Designing a minibinder against a bacterial ArsR-type helix-turn-helix protein

The target is a bacterial protein containing an ArsR-type helix-turn-helix domain, a fold common among DNA-binding regulators. The binding site is a largely helical surface that brings its N-terminal region together with a stretch near its C-terminus.

Target sequence: MKNFIRITKVLADESRVRILRLVMEKELCVCQIIETIQLAPSTVSKHLLLLKQAGLVDSLKRGRWMHYRVASAERRSAAADILTLVRKALSHDIQIESDLKRLKIILKMNREDLCRRQIGRKK

Starting binder, 68 residues: MSKKAKREARQAQRDMQRFFEFARQAIERRGGDDDDDEEVRQAYQNLMREFEQWLQELRRALREDEDD

Backbone model:
């Protein structure tokens, strides 16, 4: 019951749901997520922290860049049901389809170059 | 229940209602796809059942605080 409330509360924000859906496609560096979602870097980082605290994503550092991947969910749990809805029901959402199309383009870019470019945008 | 706990519970109720409304709209947009529709519908109903149970517990807790 407490995990259910924590997870659903975190997913009440559409941007957090969009970010979760991206990470469910593939492990992504924070730079790829920022470039795809087109929100402020600090806003994306806050959303990722909340998703991690809810147990929906794991973080790991690869070299100098943070990466995120979807966390494992217990079978027949509220987390598993939520991930099913996000993966299968929301894939037909217009914004999420647009996000996934943009992600395919971003994934073709050199990851190191992308991350360095974002550091250069210090505003 | 404490005043802080009541505030947090009511905010959680609003947040969950927003999520379920978003999910319901997405499910309706899918149309009649057969294999994924049942799995998605079952996941939605499982979550809604848990939400309704939580709502019952919340209503009971709020009623006890309002007693005379």
């Amino acid at each position: 019951m407490k995990n259910f409330i924590r997870i659903t509360k975190v997913l009440a924000d559409e941007s957090r749901v969009r970010i979760l859906r991206l990470v469910m496609e593939k492990e992504l560096c924070v730079c790829q997520i920022i470039e795809t979602i087109q929100l402020a870097p600090s806003t994306v980082s806050k959303h990722l922290l909340l998703l991690k605290q809810a147990g929906l994503v794991d973080s790991l550092k690869r070299g100098r860049w943070m990466h995120y991947r979807v966390a494992s969910a217990e079978r027949r749990s509220a987390a598993a049901d939520i991930l099913t809805l996000v993966r299968k029901a929301l894939s037909h959402d217009i914004q999420i389809e647009s996000d996934l199309k943009r992600l395919k383009i971003i994934l073709k870019m050199n990851r190191e170059d992308l991350c360095r470019r974002q550091i250069g945008r210090k505003k | 229940m404490s005043k802080k706990a009541k505030r947090e519970a009511r905010q959680a109720q609003r947040d969950m209602q927003r999520f379920f409304e978003f999910a319901r709209q997405a499910i309706e947009r899918r149309g009649g796809d057969d294999d994924d529709d049942e799995e998605v519908r079952q996941a939605y109903q499982n979550l809604m059942r848990e939400f309704e149970q939580w709502l019952q517990e919340l209503r009971r807790a709020l009623r006890e605080d309002e007693d005379d």

The site has a nonpolar centre, including target Phe4, Leu11, Ile82 and Leu85, bordered by the charged Lys9, Asp81, Lys88 and Asp93. The binder lays two helices across it. All structures and binding effects here are model predictions, and experiments might show otherwise. Each variant makes one edit to the template, meaning the best design so far, and is compared with it.

1. On this prediction, Ala23Met would make binding much stronger. Ala23, on the binder's first helix, only grazes target Leu85, whereas methionine rests against both Leu85 and Leu90. The long, flexible, nonpolar side chain probably fills space that a methyl group leaves empty. Nearby, binder Met16 picks up target Ile5, and binder Phe19 trades Leu85 for Thr8. This variant becomes the template.

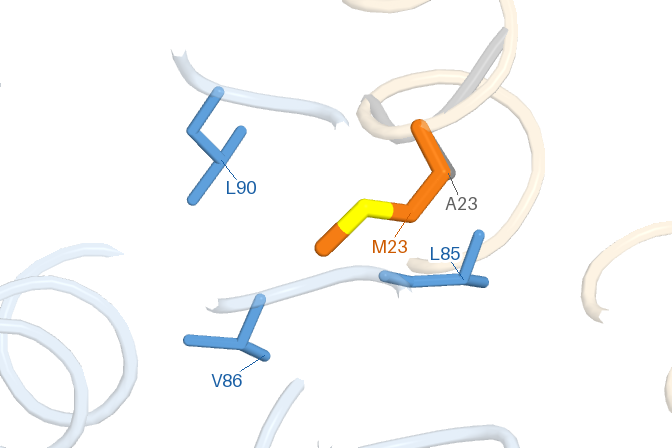
Ala23Met with target Leu85, Val86 and Leu90; in the close-ups the old side chain is gray, the new one orange and the target's residues blue. Each close-up shows one of several predicted models, with close polar atoms joined by dashes; the text counts only contacts that most of the models share.

2. The thing to know about Met23Glu is that it greatly weakens the predicted interaction. Methionine sits against target Leu85 and Leu90, but with glutamate the model cannot place the binder reliably, so there are no new contacts to interpret. Glutamate has a similar reach, and the likely trouble is the cost of burying a carboxylate between leucines. Met23 stays.

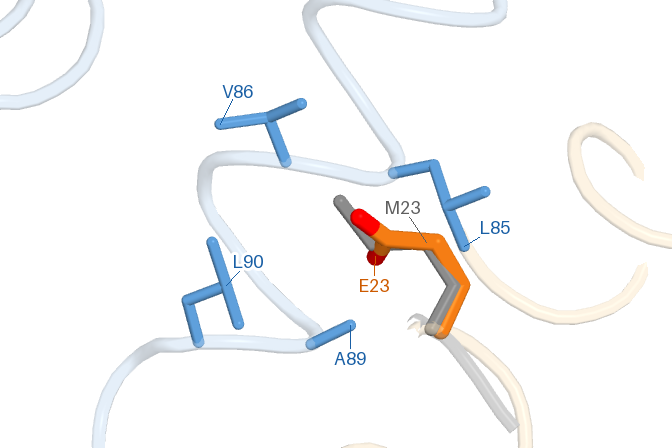
Met23Glu beside target Leu85, Val86, Ala89 and Leu90.

3. The Leu47Tyr variant's predicted affinity is far lower than the template's. Leu47, on the second helix, nestles among target Phe4, Ala78, Asp81, Ile82 and Leu85. Tyrosine reaches Thr8 and hydrogen-bonds to it, but gives up Asp81 and Leu85, and binder Tyr44 also loses Leu85. I read this as a pocket shaped for leucine, where a new hydrogen bond cannot make up for the poor fit of a long, rigid ring. Leu47 is retained.

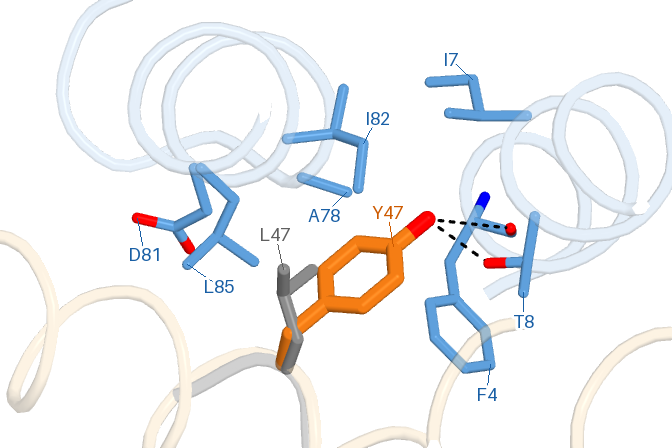
Leu47Tyr among target Phe4, Thr8, Ala78, Asp81, Ile82 and Leu85.

4. With Ala43Gly, modelled binding suffers. The alanine methyl on the second helix fits against target Asp81, Thr84 and Leu85, while glycine makes no lasting contact. Binder Asp36 also loses its salt bridge to Lys88, and Glu39 lets go of Thr84. New contacts from binder Phe20 to Thr8 and Arg30 to Ser91 do not compensate. Glycine probably both leaves a gap and loosens the helix, and the template keeps alanine.

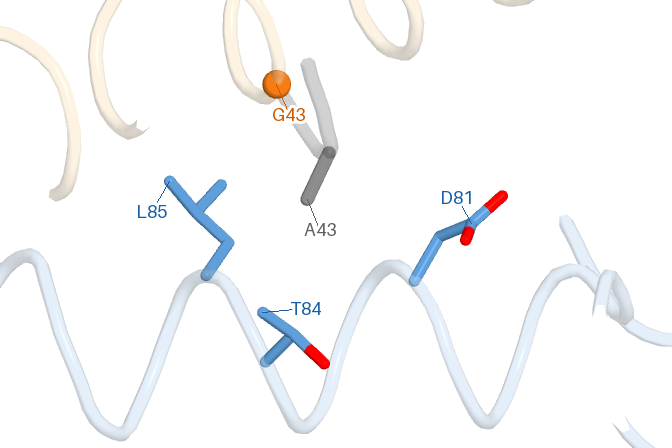
Ala43Gly facing target Asp81, Thr84 and Leu85.

5. By the model's reckoning, Glu50Leu would make binding stronger. Both side chains lie against target Phe4 from the second helix, so the partner is unchanged, and the only difference elsewhere is that binder Phe19 loses Ile82. The gain presumably comes from chemistry, since leucine offers the aromatic ring a nonpolar surface without bringing a charge alongside it. Leu50 joins Met23 in the template.

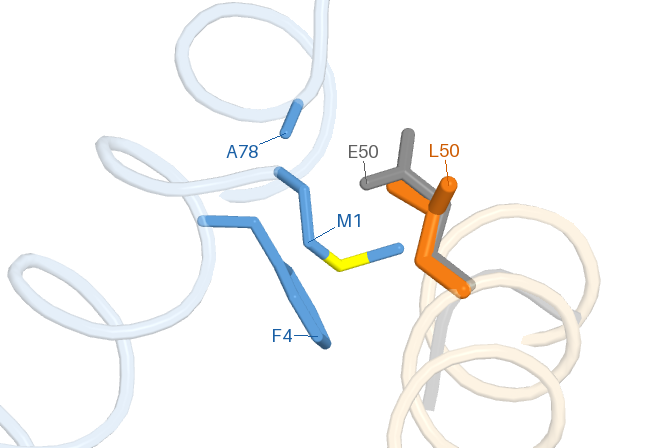
Glu50Leu near target Met1, Phe4 and Ala78.

6. What matters about Arg18Lys is that it leaves the predicted interaction essentially alone. Either side chain, projecting from the first helix, just brushes target Ala12, and both carry a positive charge. Binder Phe19 regains Leu85 without apparent benefit. A conservative swap at the margin seems to give the target little to distinguish, and Arg18 remains.

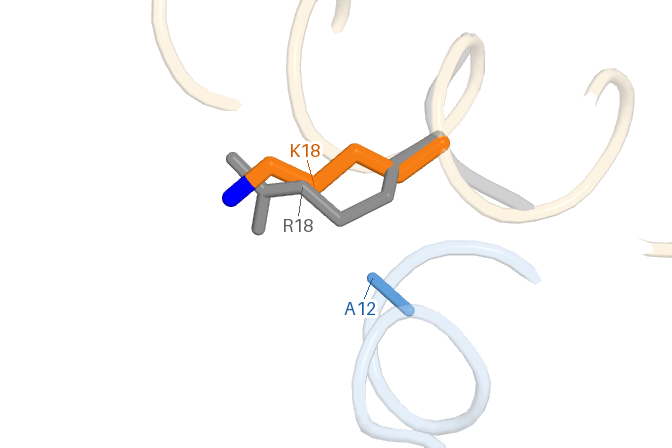
Arg18Lys next to target Ala12.

7. The Trp54Tyr variant's computed affinity appears about the same as the template's. Tryptophan, well along the second helix, covers target Met1 and Ile5, and tyrosine covers the same pair, while binder Gln53 now also meets Met1. The smaller ring seems sufficient for this patch, but with no clear gain the edit is not carried forward.

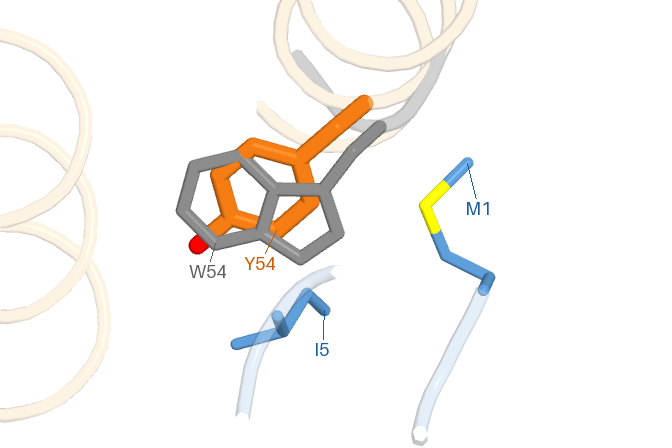
Trp54Tyr against target Met1 and Ile5.

8. As for Trp54Phe, predicted binding is practically unaffected. Phenylalanine keeps tryptophan's contact with target Ile5 but drops the one with Met1. Taken with the tyrosine result, this suggests that neither the Met1 contact nor a polar group on the ring matters much. The template keeps Trp54.

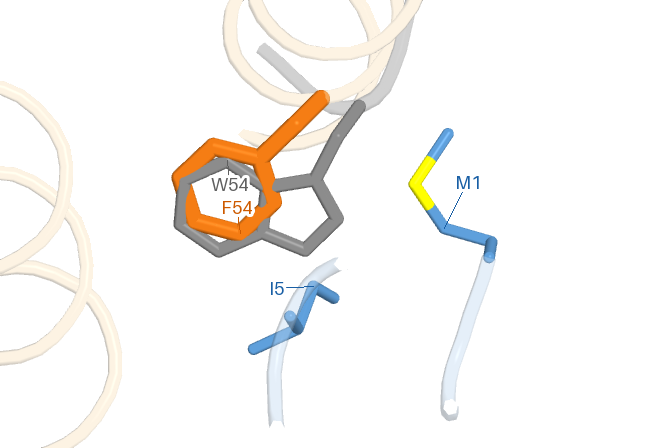
Trp54Phe alongside target Met1 and Ile5.

9. On this prediction, Glu39Tyr would make binding weaker. Glu39, early in the second helix, leans on target Thr84 and Lys88 and forms a salt bridge with the lysine. Tyrosine only skims Thr84 and loses Lys88 altogether. The ring thus seems to forfeit a charge pair without finding a surface to cover in return. Glu39 stays.

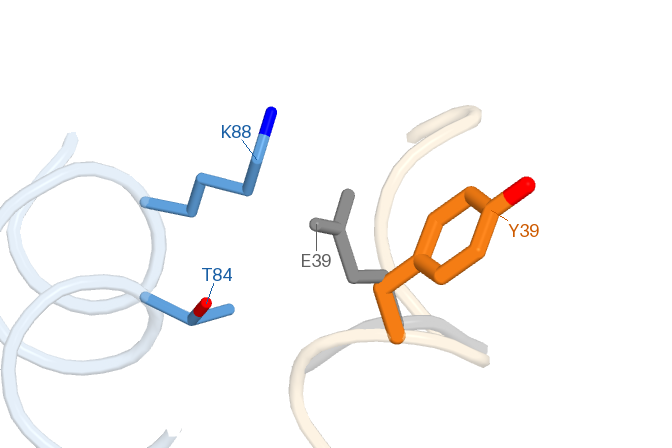
Glu39Tyr by target Thr84 and Lys88.

10. The point about Arg60Gln is that it makes little difference to the modelled interaction. The position lies toward the end of the second helix, and neither arginine nor glutamine holds any contact with the target. Removing a charge this far from the interface apparently goes unnoticed, and the template is unchanged.

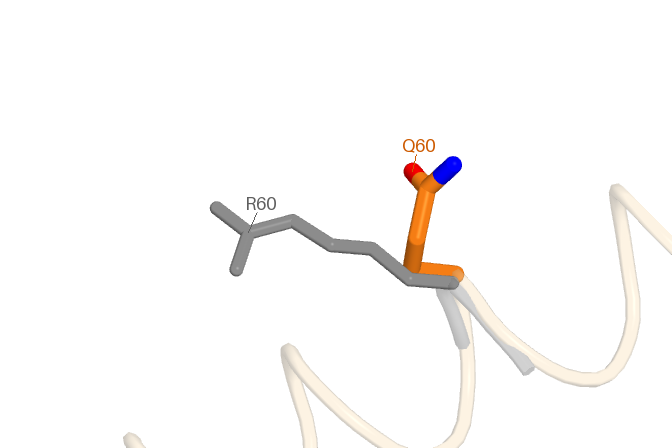
Arg60Gln, with no target residue close enough to be drawn.

11. The Val40Ile variant's expected affinity is roughly level with the template's. Valine, on the second helix, touches target Lys88 and Ala89, and so does isoleucine. Both are nonpolar and beta-branched, and the extra carbon seems to be accommodated without reaching anything new. Val40 is kept.

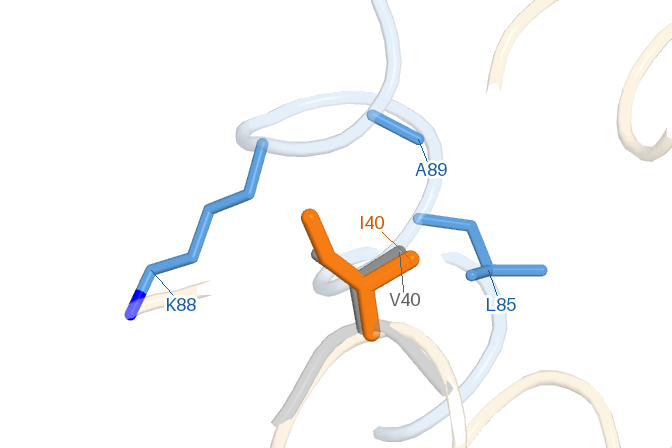
Val40Ile near target Leu85, Lys88 and Ala89.

12. With Phe19Leu, predicted binding suffers badly. Leucine keeps the partners that phenylalanine has from the first helix, target Thr8 and Leu11, so the local contacts hardly explain the size of the drop. Along the helix, binder Met16 gains Thr8, but binder Ala12 and Asp15 lose target Lys9, and Phe22 loses Glu14. The broad ring may be needed to fill this space and seat the helix. Phe19 remains.

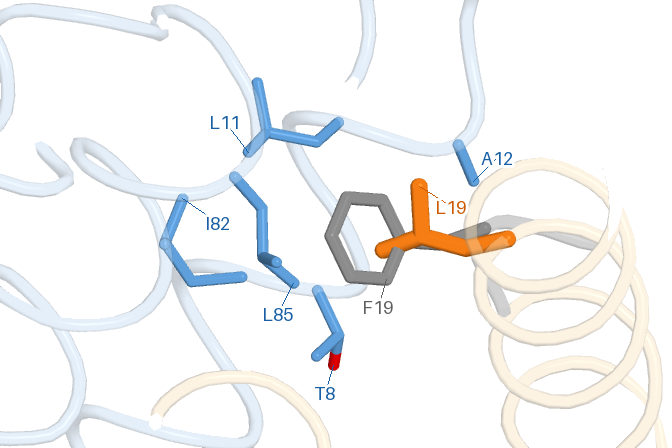
Phe19Leu among target Thr8, Leu11, Ala12, Ile82 and Leu85.

13. According to the model, Gln53Leu would leave binding much as it is. Glutamine, on the second helix, makes only glancing contact with target Met1, and leucine makes none that persists. A nonpolar side chain presumably earns nothing where it has no surface to bury against. The edit is not adopted.

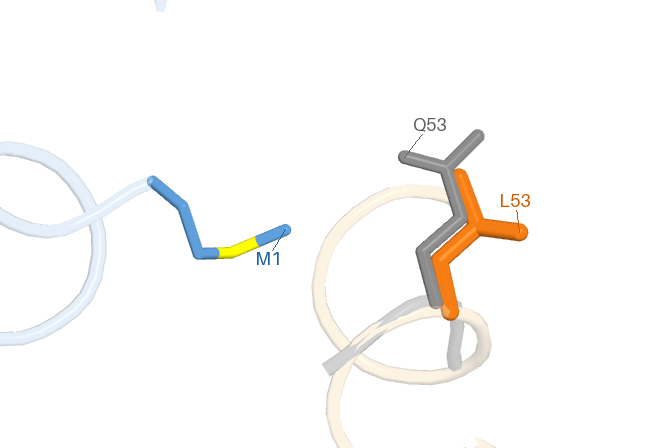
Gln53Leu in the vicinity of target Met1.

14. The thing to note about Asp15Asn is that it weakens the computed interaction. Both side chains sit on the first helix against target Lys9 and Ala12. Binder Phe19 gains Ile82 and Leu85, while binder Ala12 loses Lys9. Since the two residues have nearly the same shape, I suspect the loss of negative charge near Lys9, although the template shows no salt bridge there. Asp15 stays.

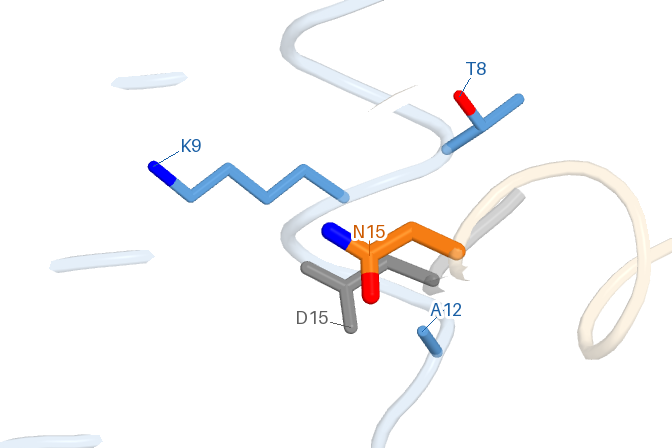
Asp15Asn beside target Thr8, Lys9 and Ala12.

15. The Leu50Ala variant's predicted affinity is lower than the template's. Alanine still touches target Phe4, as leucine does, and binder Ala12 slips away from Lys9. A methyl group presumably covers less of the ring, so removing the original glutamate's charge is probably only part of what leucine offers; its bulk seems to count too. Leu50 is retained.

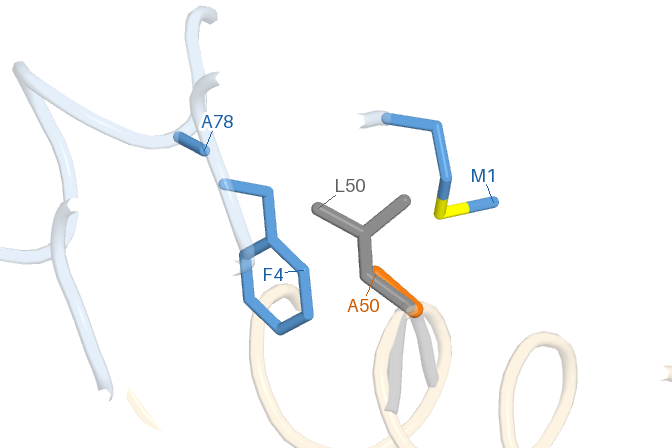
Leu50Ala with target Met1, Phe4 and Ala78.

16. In the case of Arg30Tyr, modelled binding suffers severely. Arg30, near the end of the first helix, lies against target Ala89 and hydrogen-bonds to both Ser91 and the backbone of Lys88. Tyrosine loses all of this and settles against His92 and Asp93 in the loop, while binder Phe22 loses Glu14. Arginine's long reach and multiple hydrogen-bond donors appear well matched to the place where the target's helix gives way to loop. Arg30 stays.

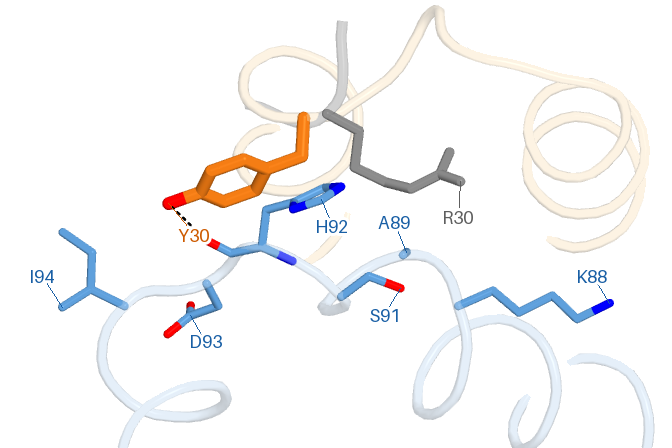
Arg30Tyr near target Lys88, Ala89, Ser91, His92 and Asp93.

17. On this prediction, Arg30Trp would make binding far weaker. Tryptophan touches only target His92, giving up arginine's hydrogen bonds to Lys88 and Ser91 and its contact with Ala89. With both aromatic replacements faring so poorly, the likely lesson is that ring surface cannot stand in for this polar anchor. The template keeps arginine.

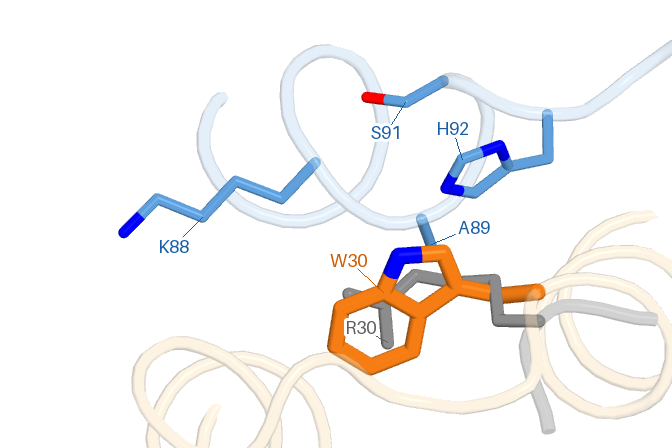
Arg30Trp near target Lys88, Ala89, Ser91 and His92.

18. The thing to know about Phe51Thr is that it weakens the predicted interaction. Phenylalanine, on the second helix, rests against target Phe4, which threonine scarcely reaches. Binder Phe19 gains Ile82, and binder Ala12 loses Lys9. A short, polar side chain probably leaves the target's ring less well covered, and threonine is also a poorer helix former. Phe51 remains.

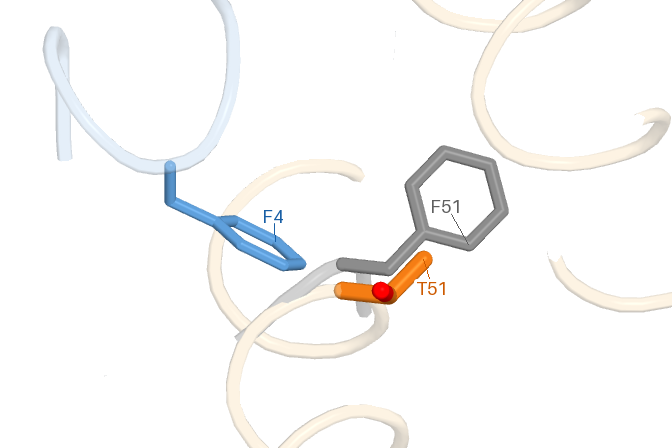
Phe51Thr opposite target Phe4.

The best design overall carries Ala23Met and Glu50Leu. It is predicted to bind much better than the starting binder, and its interface is modelled with confidence.

Final sequence: MSKKAKREARQAQRDMQRFFEFMRQAIERRGGDDDDDEEVRQAYQNLMRLFEQWLQELRRALREDEDD

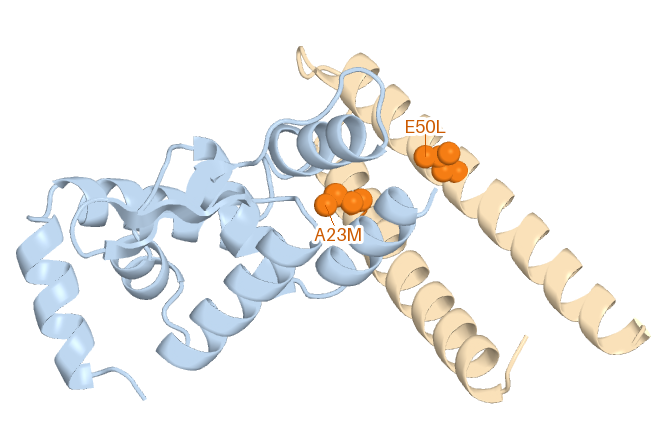
The whole final complex, with the target pale blue, the binder pale orange and the side chains that differ from the start shown as orange spheres.

What the predictions favor against this target is a closely fitted nonpolar centre. Binder position 23 wants a long hydrophobic side chain, such as methionine, against target Leu85 and Leu90. Position 19 prefers phenylalanine over Thr8 and Leu11, position 47 leucine in the pocket by Ile82 and Leu85, and position 43 alanine's methyl against Asp81, Thr84 and Leu85. Target Phe4 is best covered by substantial nonpolar side chains, here Leu50 and Phe51.

Around that centre, the predictions favor specific polar partners: binder Arg30 hydrogen-bonding to Ser91 and the Lys88 backbone, Glu39 pairing with Lys88, and Asp15 close to Lys9. The salt bridges from binder Arg29 to Asp93 and from Asp36 to Lys88 are also present, though neither binder residue is edited. Position 54 accepts any of the aromatics tried, and positions 18, 40, 53 and 60 tolerate their substitutions without gain.

The changes to avoid, on these predictions, are an acid at 23, tyrosine at 47, smaller side chains at 19, 43, 50 or 51, an aromatic ring in place of the charged residue at 30 or 39, and loss of the negative charge at 15.